The surface covered by this nanobody was a helix and a neighbouring strand, both rich in glutamate, together with a few nearby loop residues. It belonged to a bacterial response regulator containing a CheY-like receiver domain and an HTH DNA-binding domain. All structures and binding effects described here were computed by a prediction model, and none was measured at the bench.

The target sequence was: MNSLQSPPEFLQAILEGFVDGILVLTHQRQVLYANITAHRLCHRLAGTSVEHVPSEIWQVCEALIESHDLNPEKLFVIESEVECEEMTLRVRVQWLTLDGIECPCLLVRLQDQNQAVQMLAIAEAQNWRLTQRETQVWILRRSGLSRKRIAANLYISEDTVKKHLGNIKAKRQSYLDEEEWRLNYNSHNPNELCSA

The starting nanobody was: ELQLVESGGGLVQAGGSLTVSCAASGFTFSDNAMGWSRQAPGKERELVAAISSSGNTDYADTVKGRFTISRDNAKNTLYLQMNSLKPEDTAMYYCAAYILRAGGGVLRMYFYWGQGTQVTVSG

Folding the sequences together gives this model.
């Protein structure tokens, strides 16, 4: 991963902490920047280093370039989904203008759809202060499994799953009630913001 | 009614050549990127070659220098010329179209496949 212009250390740490893959490319398919997630996703997709942007991703980039050539006055964002053995990858491509670079670049965002659902469920579980067992149930529920299949996966009864889902519902409601209090507090103190 | 109909597959000996083609209908052929993918028994589908609406080509490393993708916009036909064929090239070959549609404030690229044509390379 080499670029002509590395981001400042703080911004690089933020980009490397993204769950999504980030690529910045030239019109000539040269990689100016790729975070760690982009390296992993490109390798899983095509078994290649990020220096050879997988054809599946490049075709979305090419569509943006060609759409712009045909309608230069329109701002386009192109999304596509690419499937491989274990992964559905959402590819989003848009133009990025960088100061000091004459030609616009391509900003590519790569999102593993299965991992995105799991990461959202984990964040919800943390916000609602779910127990470890309740978190396991919630991740599977958010992934679309029925109570019967959750029970089979966790080696517990369906009645136990039902109890956990009830507890999760109660904790979610408590979180929503607490969030309503925070919104009322922020309306009385507009310069103070408490985000969770 | 989008249709992609592949033809030209068959049995060929190692080192030989074969051309497969794809007749396309139901969309504006010249406006859209096209490609070829293949699937060998027990393996995942692999993008082999792609060609943009403007004629820019891209190839998988496994076929670079041996395969050539081309398109005839007047005949709405996509081609794949395969040279120096190896037994590893044995697969069902699928024509693909990359169709852009407006949706939700963005353009979405959808991926459509034909029924495929079998290429078998005997060694």
């Amino acid at each position: 991963m080499n670029s002509l212009q590395s981001p400042p250390e703080f911004l690089q740490a933020i980009l490397e902490g993204f769950v999504d893959g980030i690529l910045v490319l030239t019109h000539q398919r040269q990689v100016l920047y790729a975070n760690i997630t982009a390296h992993r996703l490109c390798h899983r997709l095509a078994g290649t280093s990020v220096e050879h942007v997988p054809s599946e991703i490049w075709q979305v980039c090419e569509a943006l370039i060609e759409s712009h050539d045909l309608n230069p006055e329109k701002l386009f964002v192109i999304e596509s989904e690419v499937e491989c053995e274990e992964m559905t990858l959402r590819v989003r491509v848009q133009w990025l203008t960088l100061d000091g670079i004459e030609c616009p670049c391509l900003l590519v965002r790569l999102q593993d759809q299965n991992q995105a659902v799991q990461m959202l469920a984990i964040a919800e579980a943390q916000n609602w202060r779910l127990t470890q067992r309740e978190t396991q149930v919630w991740i599977l529920r958010r992934s679309g499994l029925s109570r019967k299949r959750i029970a089979a996966n966790l080696y517990i009864s369906e009645d136990t799953v039902k109890k956990h889902l009830g507890n999760i519902k109660a904790k979610r409601q408590s979180y929503l009630d607490e969030e309503e209090w925070r919104l009322n507090y922020n309306s009385h103190n507009p310069n103070e913001l408490c985000s969770a | 009614e989008l249709q992609l109909v592949e033809s030209g597959g068959g049995l060929v000996q190692a080192g030989g050549s074969l051309t497969v083609s794809c007749a396309a209908s139901g969309f504006t052929f010249s406006d859209n990127a096209m490609g070829w993918s293949r699937q060998a028994p027990g393996k995942e589908r692999e993008l082999v070659a792609a060609i943009s609406s403007s004629g820019n080509t891209d190839y998988a490393d496994t076929v670079k220098g041996r395969f050539t993708i081309s398109r005839d916009n007047a005949k709405n036909t996509l081609y794949l010329q395969m040279n120096s064929l190896k037994p590893e090239d044995t697969a069902m070959y699928y024509c693909a179209a990359y169709i852009l549609r407006a949706g939700g404030g963005v353009l979405r690229m959808y991926f459509y496949w034909g029924q495929g044509t079998q290429v078998t390379v005997s060694g």

Residues were numbered sequentially along each chain, without an antibody numbering scheme. At the start, the binder's CDR2 faced Gln59, Glu62 and Glu66 on the target helix, while its CDR3 paired backbone to backbone with Val77 and Glu79 on the target strand. Each mutant was made from the current lead and compared with it.

The first mutant had arginine in place of Asn56 in CDR2 and isoleucine in place of Leu100 in CDR3, and it was predicted to strengthen binding. Asn56 had hydrogen-bonded to target Glu62, whereas arginine formed salt bridges with Glu62 and Asp69. Leu100 had rested against target Ala63 and Ile78, which isoleucine only grazed. Charge pairing seemed the likelier explanation, but neither replacement was tested alone. Both were carried forward.

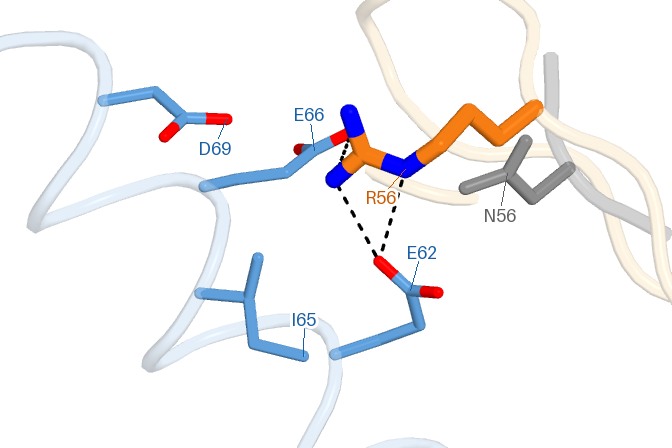
Arginine (orange) in place of Asn56 (gray), with target Glu62, Ile65, Glu66 and Asp69 in blue. The close-ups each come from a single predicted structure, whose polar contacts are dashed; the text goes by what most predictions agree on, which may be fewer bonds.

With serine in place of framework Asp58 and arginine in place of CDR3 Tyr98, the nanobody was far less likely to bind, by the model. Asp58 had formed a salt bridge with target Arg29, and Tyr98 had lain against target Gln59. The mutant could not be placed reliably, so its new contacts were unknown, and the pair was dropped.

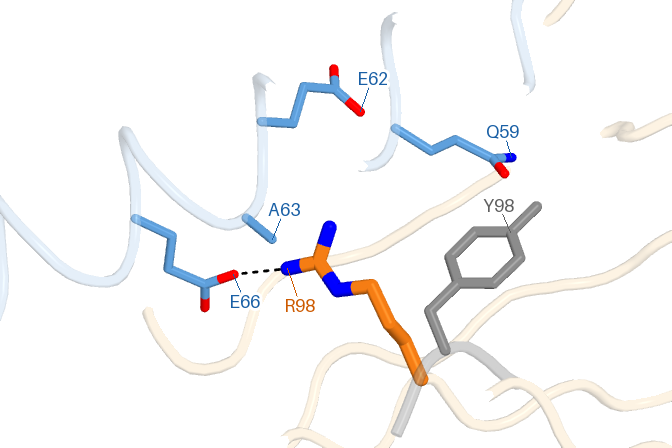
Arginine in place of Tyr98, with target Gln59, Glu62, Ala63 and Glu66.

Phenylalanine in place of Met109 and arginine in place of Phe111, both in CDR3, were together predicted to weaken binding. The new ring kept methionine's contacts with target Gln59 and Val60 and also reached Ala63 and Ser80. Arginine traded Phe111's nonpolar contact with target Val82 for hydrogen bonds to Ser80 and the backbone of Glu56 and Glu81. Meanwhile, CDR2 lost bonds to target Glu66 and Asp69. The losses may have outweighed the gains, and the current lead stayed.

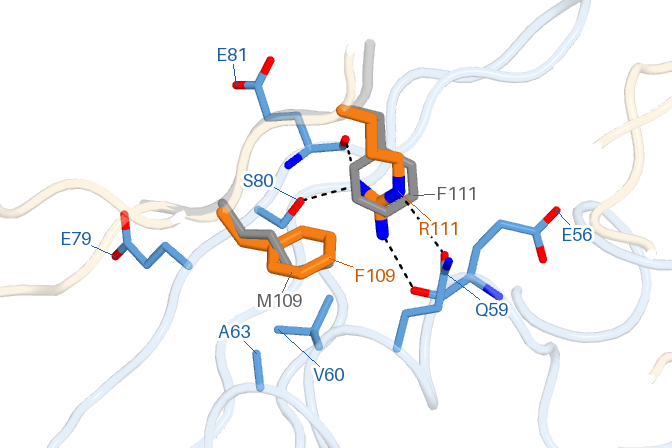
Phenylalanine in place of Met109 and arginine in place of Phe111, with target Glu56, Gln59, Val60, Ala63, Ser80 and Glu81.

Isoleucine in place of Met109, on its own, was predicted to weaken binding greatly. Methionine had touched target Gln59 and Val60 on the helix while its backbone bonded to Glu79 and Ser80 on the strand. No dependable pose emerged with isoleucine, which was discarded. Although similarly hydrophobic, it branches next to the backbone and perhaps fitted less well than a flexible chain.

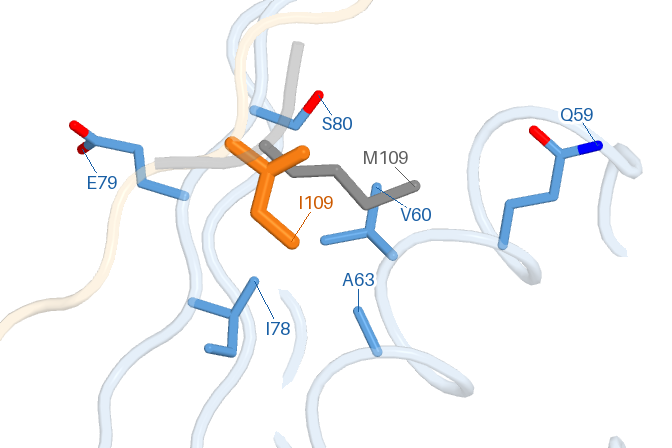
Isoleucine in place of Met109, with target Gln59, Val60, Ala63, Ile78, Glu79 and Ser80.

A mutant with valine in place of Tyr98 and serine in place of Phe111 was less likely to bind, by the model. Valine scarcely reached target Gln59, where tyrosine had rested, and serine found no stable substitute for the contact with target Val82. CDR2 also lost bonds to target Glu66 and Asp69. Shrinking both rings probably cost packing, though their shares could not be separated, and neither replacement was kept.

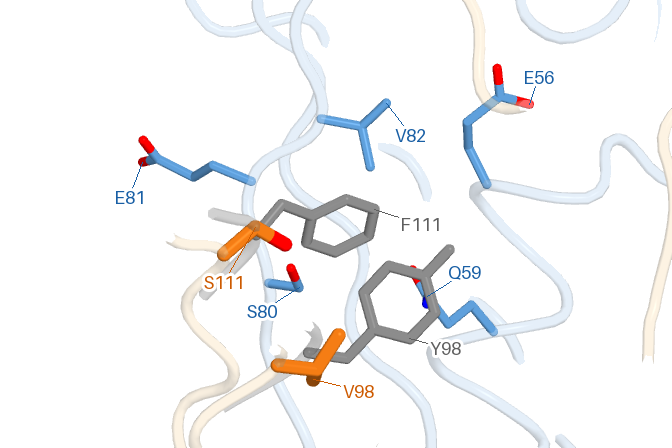
Valine in place of Tyr98 and serine in place of Phe111, with target Glu56, Gln59, Ser80, Glu81 and Val82.

Arginine in place of Ser53, in CDR2, was predicted to strengthen binding. Serine's side-chain hydrogen bond to target Glu66 disappeared, but the backbone bond remained, and arginine lay along Glu66 and Leu70. Elsewhere, binder Arg108 no longer sat near the like-charged target Arg90. Longer reach and a positive charge plausibly suited the acidic helix, and this mutant became the current lead.

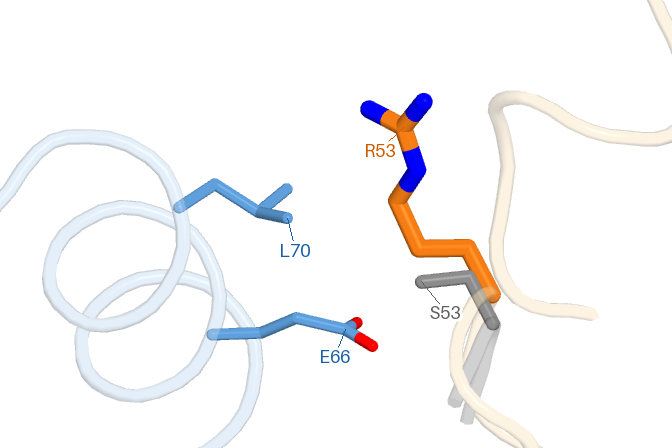
Arginine in place of Ser53, with target Glu66 and Leu70.

Lysine in place of Arg108, in CDR3, left predicted binding about the same. Arginine had formed a salt bridge with target Glu79, while lysine made only marginal contact with it. A positive charge nearby may have been enough, even without a close pairing. Arginine was retained.

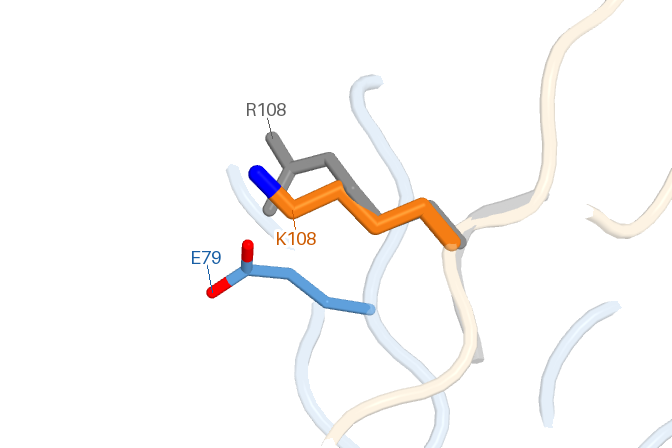
Lysine in place of Arg108, with target Glu79.

Arginine in place of Tyr98, this time alone, made the nanobody far less likely to bind, by the model. Like tyrosine, arginine sat against target Gln59, and it even added a hydrogen bond there, while framework Leu47 lost contact with target Ser55. These contacts did not explain so large a setback. The replacement was rejected, a reminder that an acidic target need not favor positive charge everywhere.

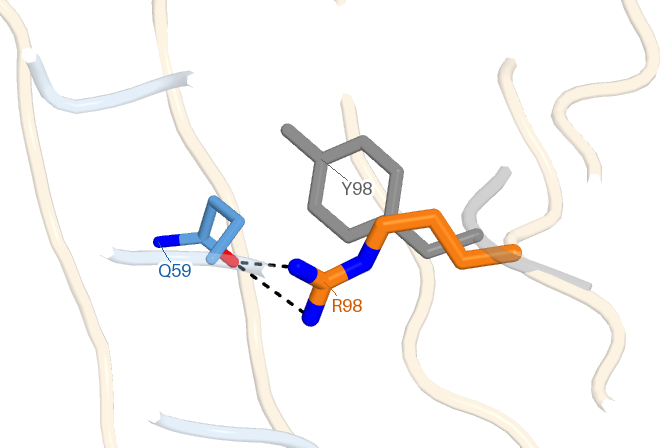
Arginine in place of Tyr98, with target Gln59.

Methionine in place of Tyr98 made binding more likely, by the model. It preserved the contact with target Gln59, and binder Phe111 gained one with target Glu56. Taken with the tyrosine, valine and arginine results, this suggested a preference for an uncharged side chain long enough to reach Gln59, with flexibility perhaps helping. Met98 joined the current lead.

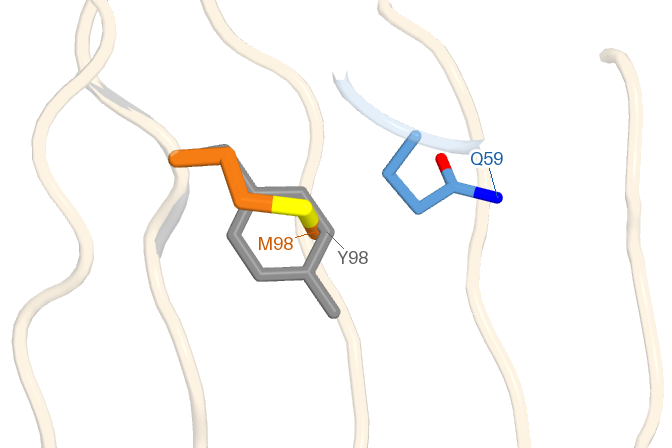
Methionine in place of Tyr98, with target Gln59.

Methionine in place of Ser54, in CDR2, made little difference to predicted binding. The backbone still bonded to target Glu66, but serine's side-chain hydrogen bond gave way to packing against Glu66, Asp69 and Leu70. The exchange appeared roughly even, and serine stayed.

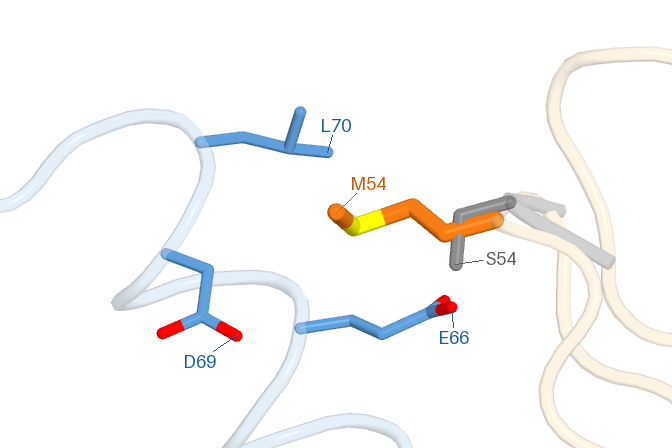
Methionine in place of Ser54, with target Glu66, Asp69 and Leu70.

Serine in place of Arg108 was predicted to weaken binding sharply. The salt bridge with target Glu79 vanished, and serine hardly reached that residue. Binder Val106 also lost its contact with Glu79, as did binder Phe111 with target Glu56. Since lysine had been tolerated, the loss of a long, positive side chain was the likely cause. The current lead was unchanged.

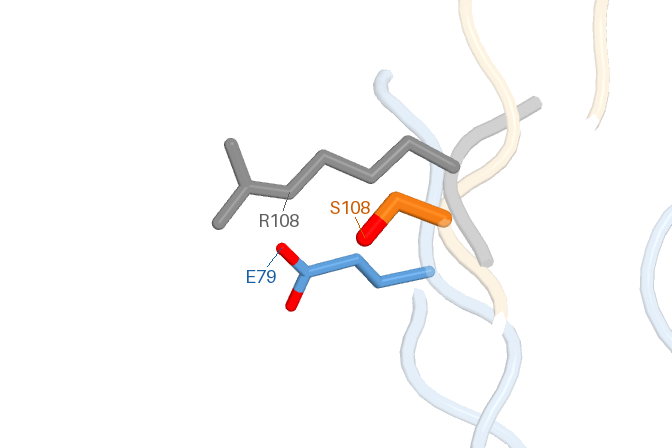
Serine in place of Arg108, with target Glu79.

With phenylalanine in place of Ser54 and aspartate in place of Arg108, the model found binding far less likely. The original residues had bonded to target Glu66 and Glu79, respectively, and the mutant had no trustworthy pose. Repulsion between aspartate and Glu79 would fit the other results at position 108, although phenylalanine could have contributed. Both were set aside.

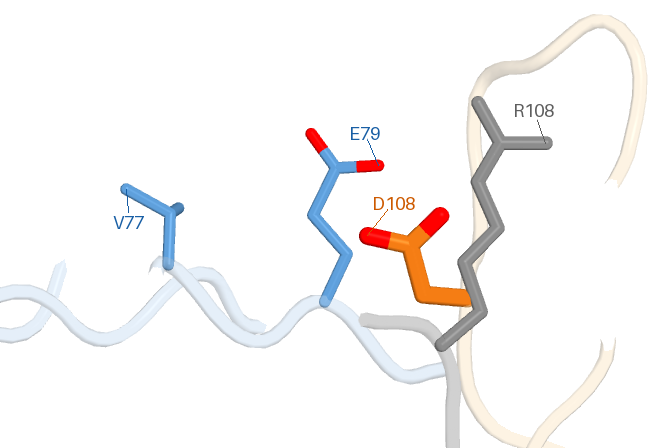
Aspartate in place of Arg108, laid onto the current lead's pose, with target Val77 and Glu79.

Phenylalanine in place of Gly105, in CDR3, left the nanobody about as likely to bind, by the model. Glycine had only brushed target Val77, whereas phenylalanine made a backbone hydrogen bond with it, and binder Ser52 gained contact with target Glu62. The ring itself found no steady partner, which may be why it brought no benefit. It was not adopted.

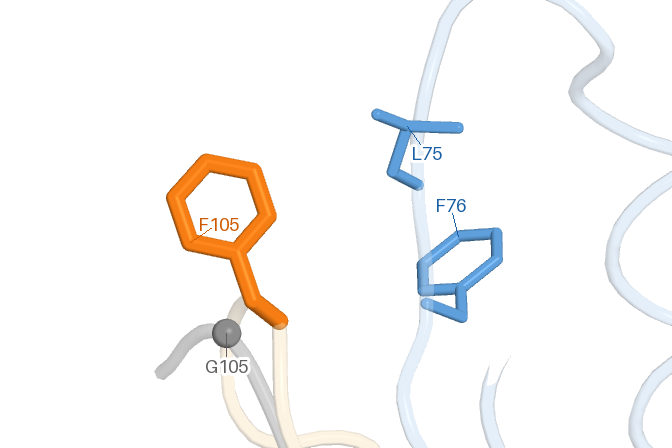
Phenylalanine in place of Gly105, with target Leu75 and Phe76.

Tryptophan in place of Val106 and leucine in place of Phe111, both in CDR3, were predicted to weaken binding severely. Val106 had nestled against target Val77 and Glu79, and Phe111 against target Glu56 and Val82. The model could not settle on a pose for the mutant, which was dropped. Tryptophan may have crowded the strand, or leucine may have covered less surface than the ring.

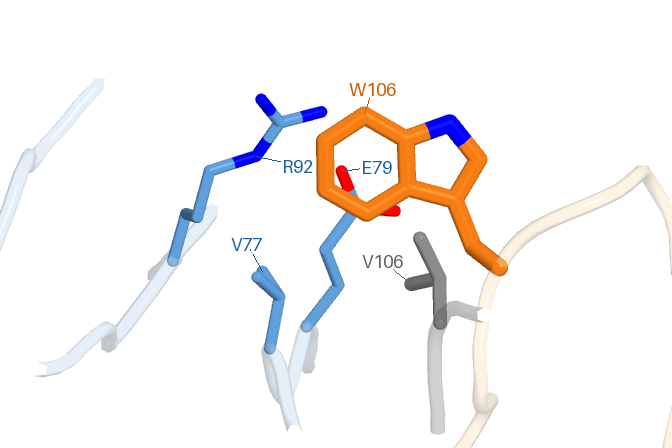
Tryptophan in place of Val106, laid onto the current lead's pose, with target Val77, Glu79 and Arg92.

With histidine in place of Leu107, in CDR3, predicted binding was essentially unchanged. Both side chains lay against target Phe76 and Ile78, and the backbone bonds to target Val77 and Glu79 persisted. Backbone pairing may have mattered more here than the exact side chain. Leucine remained.

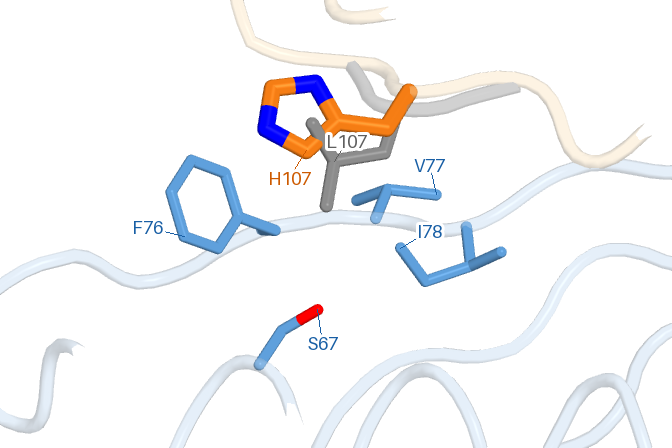
Histidine in place of Leu107, with target Ser67, Phe76, Val77 and Ile78.

Tyrosine in place of Met109 made binding far less likely, by the model. Methionine had fitted among target Gln59, Val60 and Ser80, and no reliable arrangement was found with tyrosine. Phenylalanine had been accommodated in an earlier, unfavorable double mutant, so the hydroxyl may have added a difficulty beyond the ring's bulk. Methionine was kept.

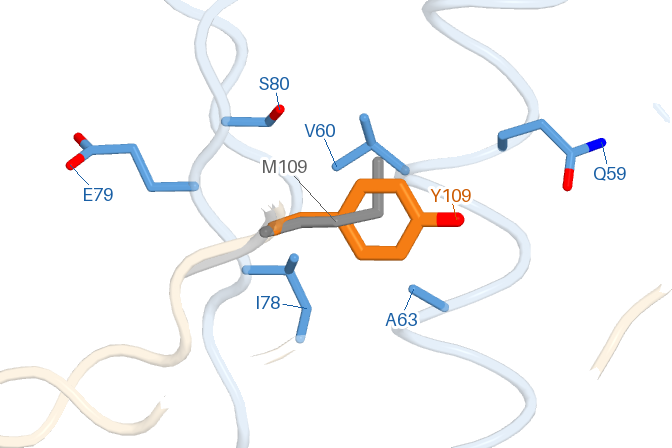
Tyrosine in place of Met109, with target Gln59, Val60, Ala63, Ile78, Glu79 and Ser80.

Tryptophan in place of Arg108 was predicted to weaken binding greatly. It removed the charge that had paired with target Glu79, and the resulting pose was too uncertain to interpret. Size alone apparently could not stand in for positive charge, and the current lead kept its arginine.

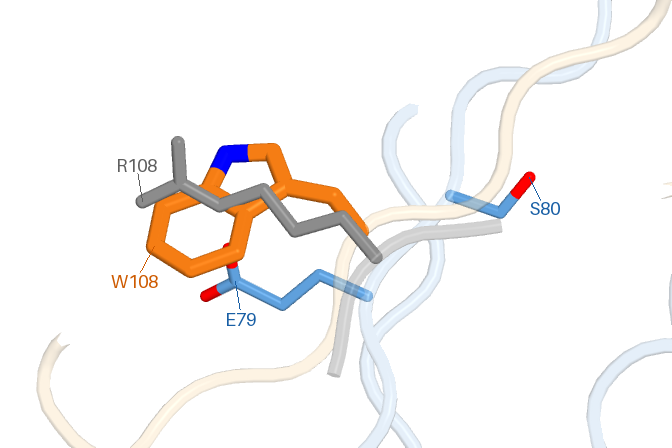
Tryptophan in place of Arg108, laid onto the current lead's pose, with target Glu79 and Ser80.

A mutant carrying asparagine in place of Arg53 and tyrosine in place of Ile100 was far less likely to bind, by the model. Arg53 had lain along target Glu66 and Leu70, while Ile100 had only skimmed target Ala63. Without a credible new pose, lost reach or charge at position 53 and crowding at position 100 both remained possible. Neither replacement was carried forward.

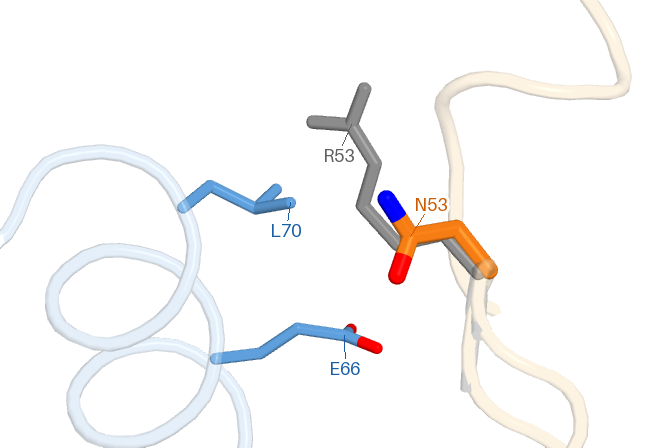
Asparagine in place of Arg53, laid onto the current lead's pose, with target Glu66 and Leu70.

The best design overall therefore had arginine in place of Ser53 and of Asn56, methionine in place of Tyr98, and isoleucine in place of Leu100. By the model, it was far more likely to bind than the starting nanobody, although its interface was predicted with only moderate confidence.

Its sequence was: ELQLVESGGGLVQAGGSLTVSCAASGFTFSDNAMGWSRQAPGKERELVAAISRSGRTDYADTVKGRFTISRDNAKNTLYLQMNSLKPEDTAMYYCAAMIIRAGGGVLRMYFYWGQGTQVTVSG

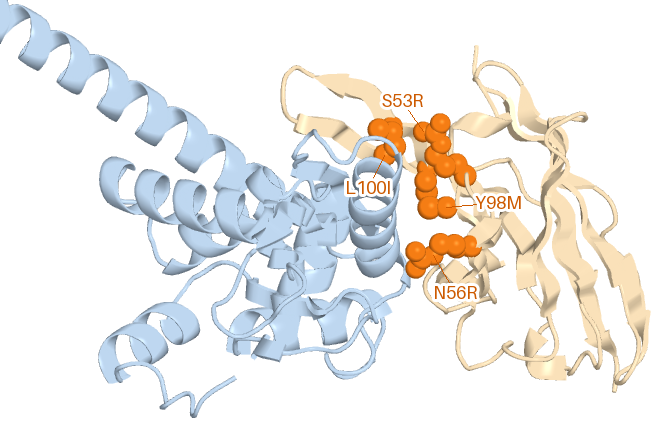
The whole final complex, with the target in pale blue, the binder in pale orange, and side chains differing from the start as orange spheres.

What, then, did this target want from a binder? Along the helix, the predictions favored long, positive side chains in CDR2: Arg53 against target Glu66 and Leu70, and probably Arg56 against target Glu62, though that one was tested only together with Ile100. At binder position 98 they favored uncharged, flexible methionine against target Gln59.

Along the strand, they favored backbone pairing through binder positions 107 and 109, arginine or lysine at 108 opposite target Glu79, and methionine at 109 between strand and helix. Binder Phe111 against target Val82 also seemed worth keeping, on the evidence of double mutants alone. Binder positions 54, 105 and 107 each tolerated a quite different side chain without gain. The predictions argued most clearly against arginine at 98, isoleucine or tyrosine at 109, and losing the positive charge at 108.